The target is the topology modulation protein from Bacilli, and the sequence below may be only one domain of it. The binder is a minibinder of 74 residues.

Target: MRKIILIGSGGSGKSTLARAMGKKLGYPVDHLDTLLWRPNWEAVSREEQRQIQHMLTSRDTWIIDGNYGGTLDLRIKAADTIIFLDLPRTICLYRALKRTWRYRKTGRPDMAADCPEKLSFDFLKWIWRFPIDKRPSILSTLKATSDKQIIHLTSRRAVKQFLQSLPEA

Starting binder: QDRFIKELQRFLKEAEKKKGDDAFLEAFIFLYRKLNENPEAVLEALSRSDNPDAKFFYKIFKALVEDNFDFFDD

A model of the two together, with the target as the first chain:
Amino acid sequence: MRKIILIGSGGSGKSTLARAMGKKLGYPVDHLDTLLWRPNWEAVSREEQRQIQHMLTSRDTWIIDGNYGGTLDLRIKAADTIIFLDLPRTICLYRALKRTWRYRKTGRPDMAADCPEKLSFDFLKWIWRFPIDKRPSILSTLKATSDKQIIHLTSRRAVKQFLQSLPEA
Amino acid sequence: QDRFIKELQRFLKEAEKKKGDDAFLEAFIFLYRKLNENPEAVLEALSRSDNPDAKFFYKIFKALVEDNFDFFDD
Repeated sequence: MRKIILIGSGGSGKSTLARAMGKKLGYPVDHLDTLLWRPNWEAVSREEQRQIQHMLTSRDTWIIDGNYGGTLDLRIKAADTIIFLDLPRTICLYRALKRTWRYRKTGRPDMAADCPEKLSFDFLKWIWRFPIDKRPSILSTLKATSDKQIIHLTSRRAVKQFLQSLPEA
Repeated sequence: QDRFIKELQRFLKEAEKKKGDDAFLEAFIFLYRKLNENPEAVLEALSRSDNPDAKFFYKIFKALVEDNFDFFDD
């Protein structure tokens, strides 16, 4: 595996796994959530999204973390490996809470580095509805993909075992 | 403490009358915010509740409060 995409729900641990894989394999890691948003919370244009992803996927080795369904087909075409972090929505929800629970004592942040991951109804709804709104389409796409390695991880133990199986760079 | 628990119990009875993901998540977020104020009272109210979602809320919130993350370790 040399050209790897990770997809999955919010709270699934995609970014953590992507970074761990990048360290073990010696591959560059890019997180679309970081790359495709401007400082004022506006997404970059569809054309800019395409240009960024074309540049990233032209490298010999890469790991790209992110869903971004409107451009997912571009990444799938370029990838040799697709990793679906398909953890139960209850675990994803717990992890989202755990992050905000760690910062509950901070109170009201008044600095530029305030906690950006405040719990929002829309984010939790996205997580809770992921098995209904997103997962069926993802599974259909993976079943239709015959020329790629598909890694479907459904438990935290499976994720851990997968990461341990990877060769060190 | 007793008054706070009784208010939570009334909330849980009213919340179970609503259906759908929005109602579920609204109750969940409300209780999560109350957990931050008084975790013992929220867990007590949930443990006594007949609300169908109370066992789920209790499990998640207890794991957060007790900082026992072997199952939820990332």

The site is mostly helical. Target residues Thr90 to Lys105 and Phe121 to Arg129 form most of it, with Leu119 and Ser120 in a loop and Arg156 on a further helix. It combines greasy and aromatic surface (Leu93, Tyr94, Leu97, Trp101, Phe121, Leu124, Trp128) with many positive charges (Arg95, Lys98, Arg104, Lys125, Arg129, Arg156).

The binder's helix 2 made most of the contacts, from Asp21 to Asn36. Helix 4 added Phe56, Ala63 and Leu64, and helix 5 added Phe69 and Phe72. All the structures here, and every effect on binding, come from computation; nothing was measured.

Each mutant below was built on the working design, meaning the best one up to that point.

### D21N and N36M

This mutant ranked lower than the working design, which stayed unchanged. Binder Asp21, on helix 2, had sat against target Trp128 and formed a salt bridge with target Arg129. Asn21 kept only marginal contact with the target. Further along the helix, Met36 still touched target Trp101 but lost Arg104. Asn carries no charge, so the lost salt bridge may have contributed, though the two mutations were not separated.

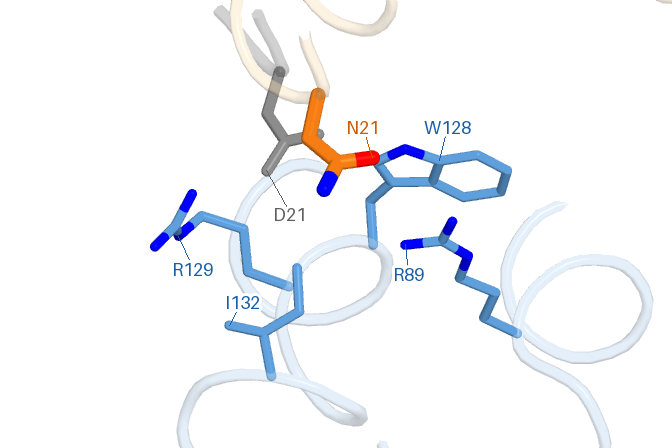
D21N, with the old side chain gray, the new one orange, and target residues Arg89, Trp128, Arg129 and Ile132 blue. Throughout, dashed lines are the polar contacts of just the one model drawn; the text goes by what most predictions agree on, which may be fewer bonds.

### L35I and F72V

The prediction put this pair level with the working design, so neither mutation was carried forward. On helix 2, Ile35 covered target Trp101 much as Leu35 had. On helix 5, Phe72 had touched target Tyr94 and bonded through its backbone to Arg156; Val72 held no steady contact. Binder Phe69 picked up target Ile91, which may have offset some of that loss.

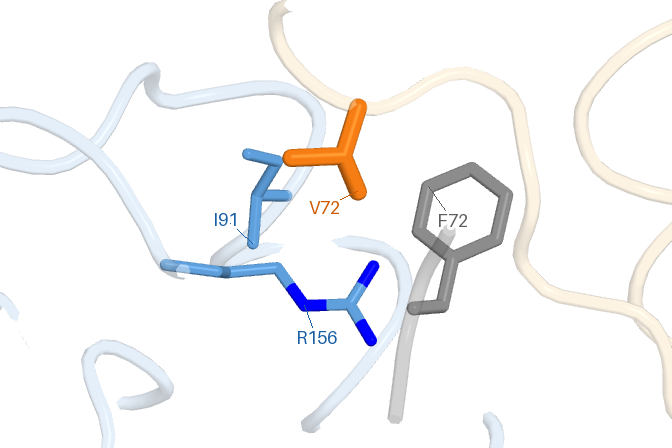
F72V, with the old binder laid onto the new pose and target residues Ile91 and Arg156 shown.

### F24W and N36Y

Here the mutant came out behind, and the working design stood. Both new side chains, on helix 2, were larger and kept their neighbors: Trp24 stayed on target Trp128, and Tyr36 stayed on Trp101 and Arg104. Tyr36 even added target Ala112 and a backbone hydrogen bond to Arg104. The contacts do not explain the lower rank.

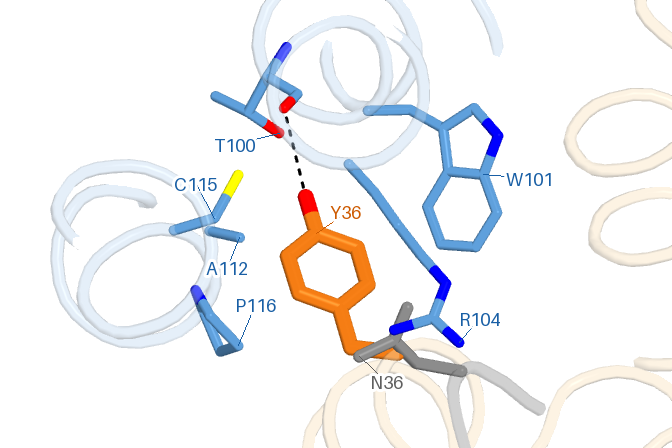
N36Y beside target residues Thr100, Trp101, Arg104, Ala112, Cys115 and Pro116.

### E26D and L35F

This one ranked far lower and was dropped. Binder Glu26, on helix 2, had rested against target Phe121; Asp26, one carbon shorter, had no steady contact, plausibly because it could not reach. Phe35 still covered target Trp101. Nearby, binder Asp21 exchanged its salt bridge with target Arg129 for one with Arg89, while Asp22 left Lys125 for Arg129. Which mutation did the harm is unresolved.

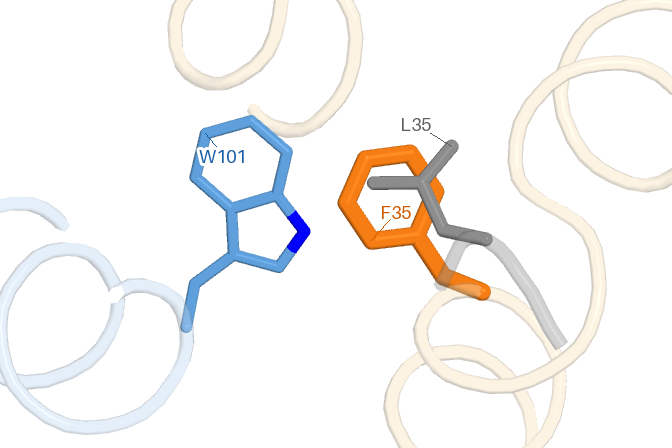
L35F facing target residue Trp101.

### E26R and F69E

With these two mutations the mutant ranked higher, and it became the working design. Arg26 kept the contact with target Phe121. On helix 5, Phe69 had lain against target Tyr94 and Lys98; Glu69 instead formed salt bridges with target Arg95 and Arg156, plus a backbone hydrogen bond to Arg156, and stayed against Tyr94. An acid suits this positively charged corner, a likely part of the gain, although E26R came along with it. Binder Asp70 also gained a salt bridge with Arg156.

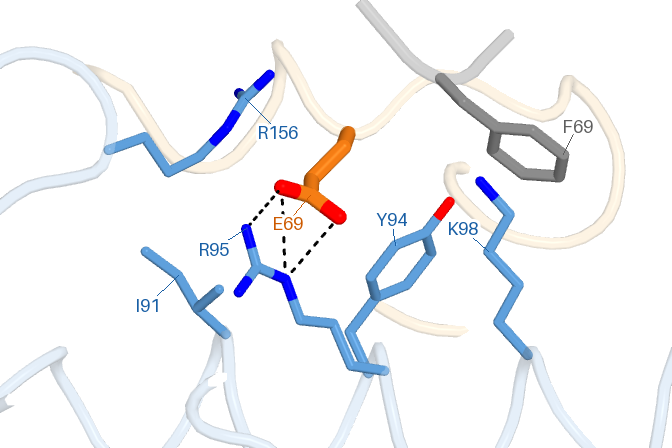
F69E among target residues Ile91, Tyr94, Arg95, Lys98 and Arg156.

### Y32H and E69I

Behind in the prediction, this mutant left the working design as it was. Binder Tyr32, on helix 2, had touched target Leu97, Trp101 and Leu119, and its side chain had hydrogen bonds to Thr100 and to the backbone of Leu97 and Trp101. His32 kept only Leu97. Ile69 still met target Tyr94 and Arg156 but, being uncharged, lost both salt bridges. Either loss could have mattered.

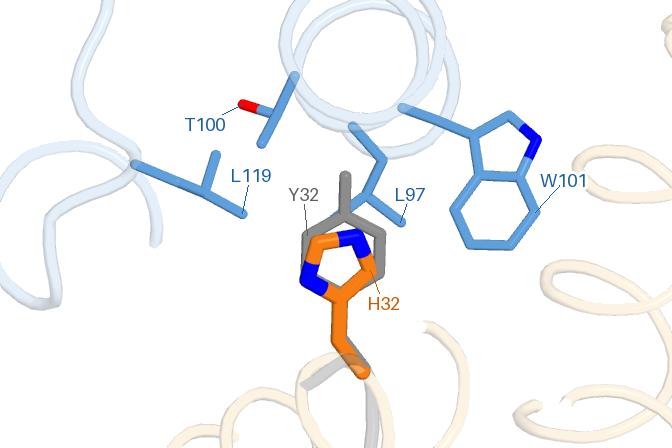
Y32H near target residues Leu97, Thr100, Trp101 and Leu119.

### L64A and F72Y

Rank barely moved, and the working design was kept. On helix 4, Leu64 had covered target Tyr94, Leu97, Lys98 and Trp101; the much smaller Ala64 reached only Leu97. Tyr72 held the same target residues as Phe72, Ile91 and Tyr94. Binder Tyr32 lost its hydrogen bonds, yet binder Phe28 and Ile60 gained contacts with target Leu124 and Leu97, which may have compensated.

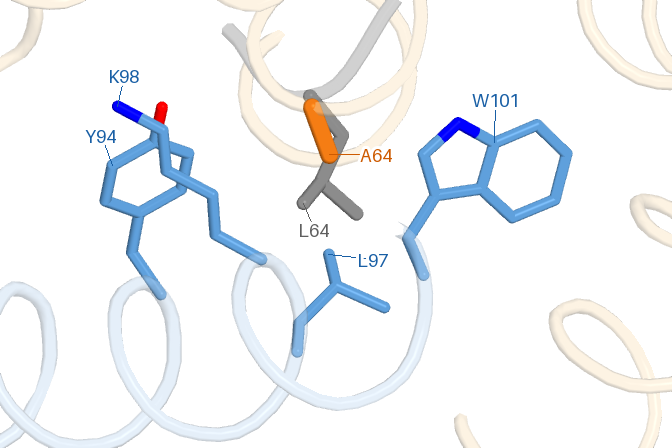
L64A beside target residues Tyr94, Leu97, Lys98 and Trp101.

### D21I and L35F

The pair finished about even with the working design, which did not change. Ile21 gave up the salt bridge with target Arg129 but still lay against both Arg129 and Trp128. That retained packing may be why losing the charge cost little here. Phe35 again covered target Trp101, this time without the heavy loss seen when it accompanied E26D.

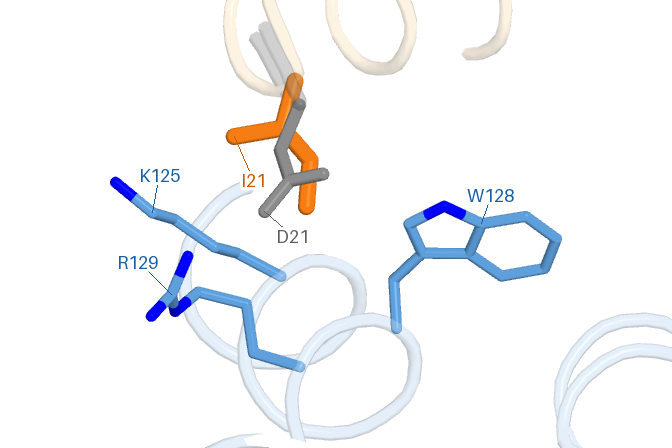
D21I beside target residues Lys125, Trp128 and Arg129.

### Y32F and L64I

No real difference in rank appeared, and the working design remained. Phe32 lacks the hydroxyl of Tyr32, so the side-chain hydrogen bonds went, but its ring still met target Leu97, Thr100, Trp101 and Leu119. Ile64 kept every target contact of Leu64. Preserved greasy contact probably accounts for the even result.

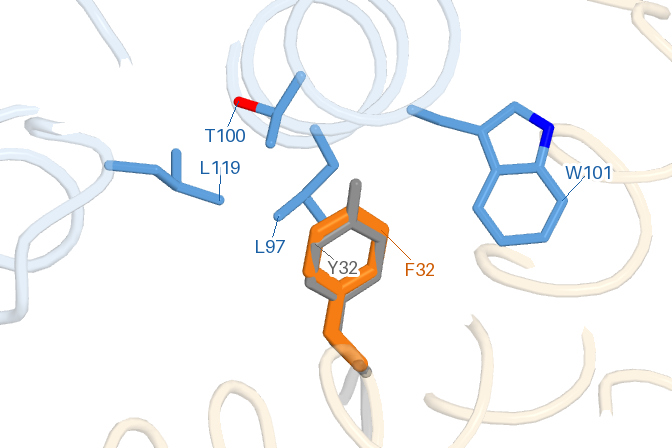
Y32F near target residues Leu97, Thr100, Trp101 and Leu119.

### L25E and D70Y

This mutant fell far behind, and neither mutation was kept. Binder Leu25, on helix 2, had been in contact with target Phe121, Leu124, Lys125 and Trp128, while Asp70, on helix 5, had paired with target Arg156. The prediction no longer placed the binder reliably, so new contacts cannot be read. A charged Glu in Leu25's largely greasy surroundings is a plausible cause, but D70Y also removed an acid.

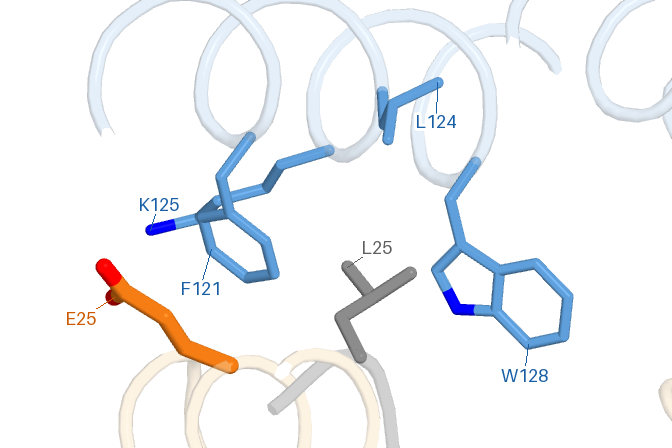
L25E set against target residues Phe121, Leu124, Lys125 and Trp128.

### Y32F and N36Q

Again the mutant ranked about equal, and the working design carried on. Phe32 behaved as before, keeping its ring contacts without the hydrogen bonds. Gln36 matched Asn36, touching target Trp101 and Arg104 and hydrogen bonding to Arg104. Both side chains at 36 are polar and uncharged, which fits the small effect.

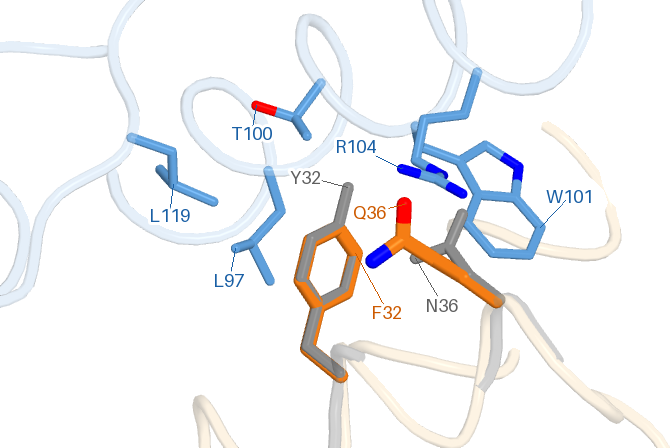
Y32F and N36Q with target residues Leu97, Thr100, Trp101, Arg104 and Leu119.

### D22T and N36K

The outcome was a far lower rank, with the working design retained. Binder Asp22, on helix 2, had touched target Phe121 and formed a salt bridge with Lys125; Asn36 had hydrogen bonded to target Arg104. No dependable placement was predicted for the mutant, so its contacts are unknown. Lys36 would bring a positive charge towards Arg104, a possible source of repulsion, while Thr22 lacks the acid's charge.

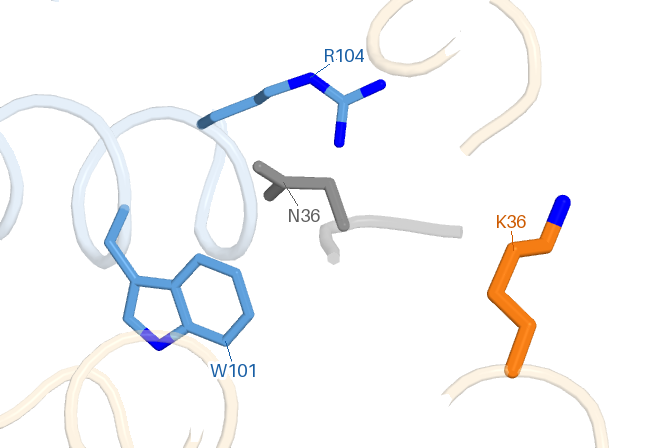
N36K, with the variant laid onto the earlier design's pose near target residues Trp101 and Arg104.

### F24L and I29M

These swaps left the rank essentially unchanged, so the working design stayed. Leu24 still sat against target Trp128, and Met29 still met Phe121 and Leu124. All four side chains involved are greasy, which fits the similar result. Around them, small gains and losses were mixed: binder Leu25 lost target Leu124, for example, while Phe72 gained Thr90.

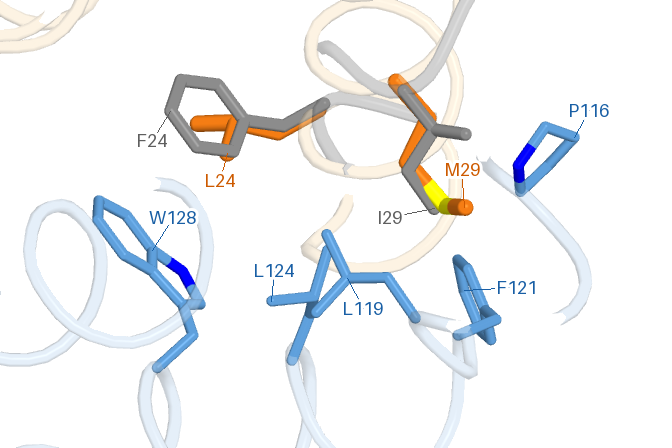
I29M and F24L among target residues Pro116, Leu119, Phe121, Leu124 and Trp128.

### Y32R and F56M

The prediction separated this mutant little from the working design, which was kept. Arg32 retained target Leu97 and Trp101 but lost the hydrogen bonds and lay near the like-charged Arg104. On helix 4, Met56 kept target Thr90 and Trp128 and lost Leu93. The remaining contacts with Leu97 and Trp101 may have helped offset the awkward charge.

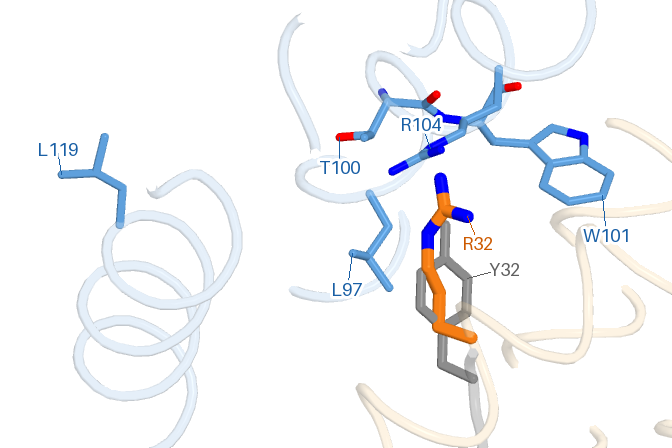
Y32R near target residues Leu97, Thr100, Trp101, Arg104 and Leu119.

### D21S and I60L

Far down the ranking, this mutant was not adopted. Ser21 is small and uncharged; it lost the salt bridge and kept only a marginal touch on target Arg129. On helix 4, Leu60 actually gained target Leu93 and Leu97 alongside Tyr94. Losing both charge and bulk at 21 may have hurt, but the contacts do not fully explain so large a drop.

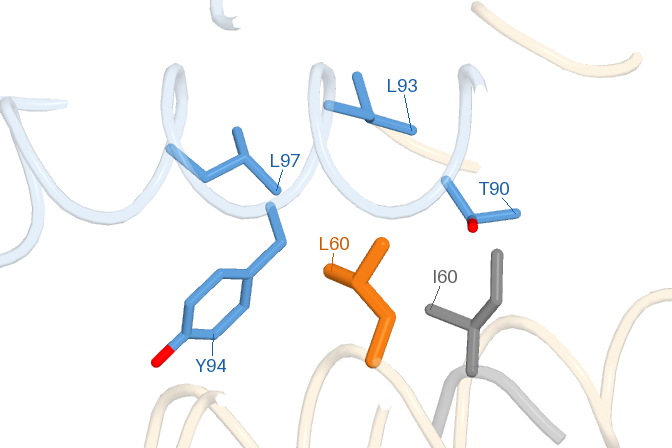
I60L beside target residues Thr90, Leu93, Tyr94 and Leu97.

### I29L and F72V

This mutant moved ahead in the prediction and became the working design. Leu29 kept target Phe121 and Leu124. Val72, which had found no steady contact in the starting design, now touched target Thr90, Ile91 and Tyr94, one more residue than Phe72 had. A smaller greasy side chain may fit better there now that Glu69 is beside it, but the share owed to I29L is unknown.

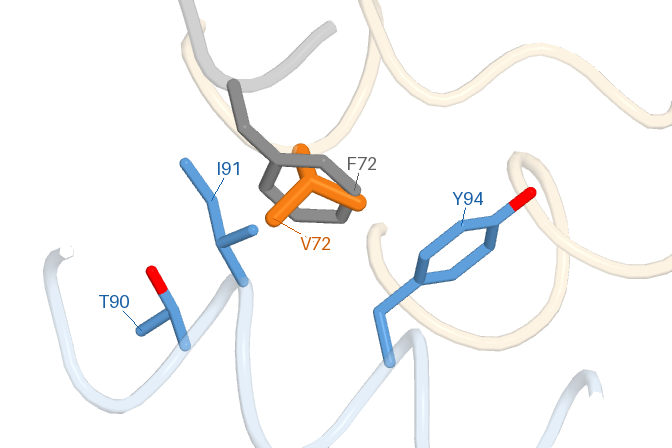
F72V beside target residues Thr90, Ile91 and Tyr94.

### D22T and R26K

The mutant ranked about the same, so Asp22 and Arg26 stayed. Thr22 lost the salt bridge with target Lys125 but still touched Phe121, and Lys26 held Phe121 just as Arg26 had. Retained contact with Phe121 may explain why so little changed.

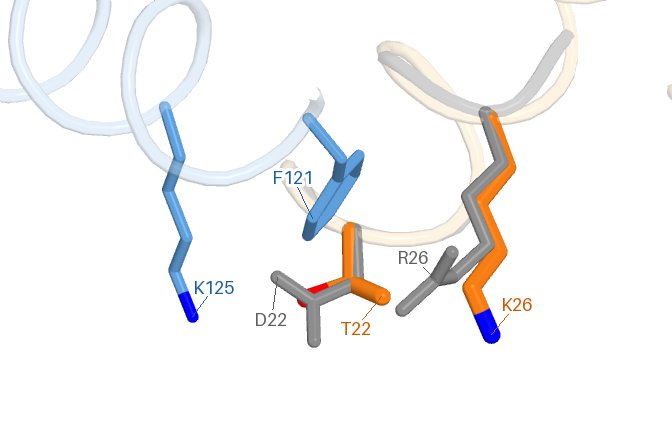
D22T and R26K beside target residues Phe121 and Lys125.

### The final design and what the target wants

The best design overall is the one carrying E26R, I29L, F69E and F72V, and it ranks far higher than the start.

Final binder: QDRFIKELQRFLKEAEKKKGDDAFLRAFLFLYRKLNENPEAVLEALSRSDNPDAKFFYKIFKALVEDNEDFVDD

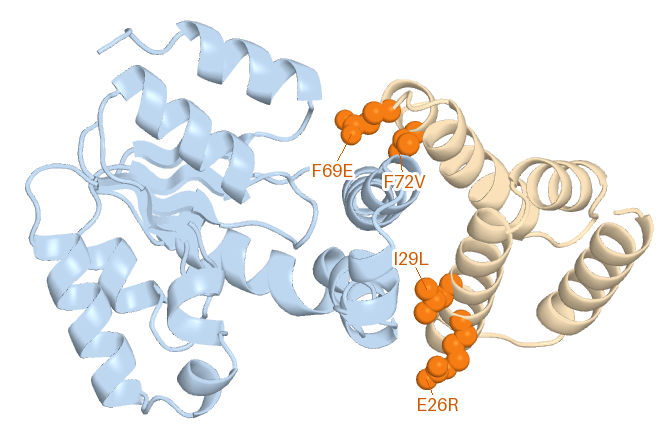
The whole final complex, with the target pale blue, the binder pale orange, and the side chains that differ from the start as orange spheres.

The predictions favor a greasy core on helix 2. Leu25 faces target Phe121, Leu124 and Trp128, and the mutant that put Glu there fared very badly, though D70Y came with it. Positions 24 and 29 also want greasy side chains: Leu or Phe served at 24, and Leu, Ile or Met at 29. Trp at 24 appeared only in a lower-ranked pair.

Position 32 should cover target Leu97 and Trp101. Phe did so without Tyr's hydrogen bonds at no clear cost, and even Arg was tolerated, whereas His kept less contact and ranked lower alongside E69I. Next to target Arg104, position 36 suits a small polar, uncharged residue such as Asn or Gln. Met, Tyr and especially Lys appeared in losing pairs, so they are best avoided, with the doubt that each had a partner. Position 35 needs only a greasy cover for target Trp101.

At position 21, keep Asp for target Arg129 or a side chain with enough bulk to stay on Trp128; Asn and Ser did neither. Asp22 pairs with target Lys125, but Thr was tolerated in the final design. Position 26 should reach target Phe121, as Arg and Lys do; the shorter Asp did not.

On helix 5, an acid at 69 suits target Arg95 and Arg156, and Asp70 adds to that pairing. Val at 72 is favored beside Glu69, though its benefit was never isolated. Helix 4 looks more forgiving at 64, where Ala and Ile both held rank. Overall, the predictions favor greasy contact along helix 2 and acids facing the target's positive charges, and they disfavor placing charge in the greasy center.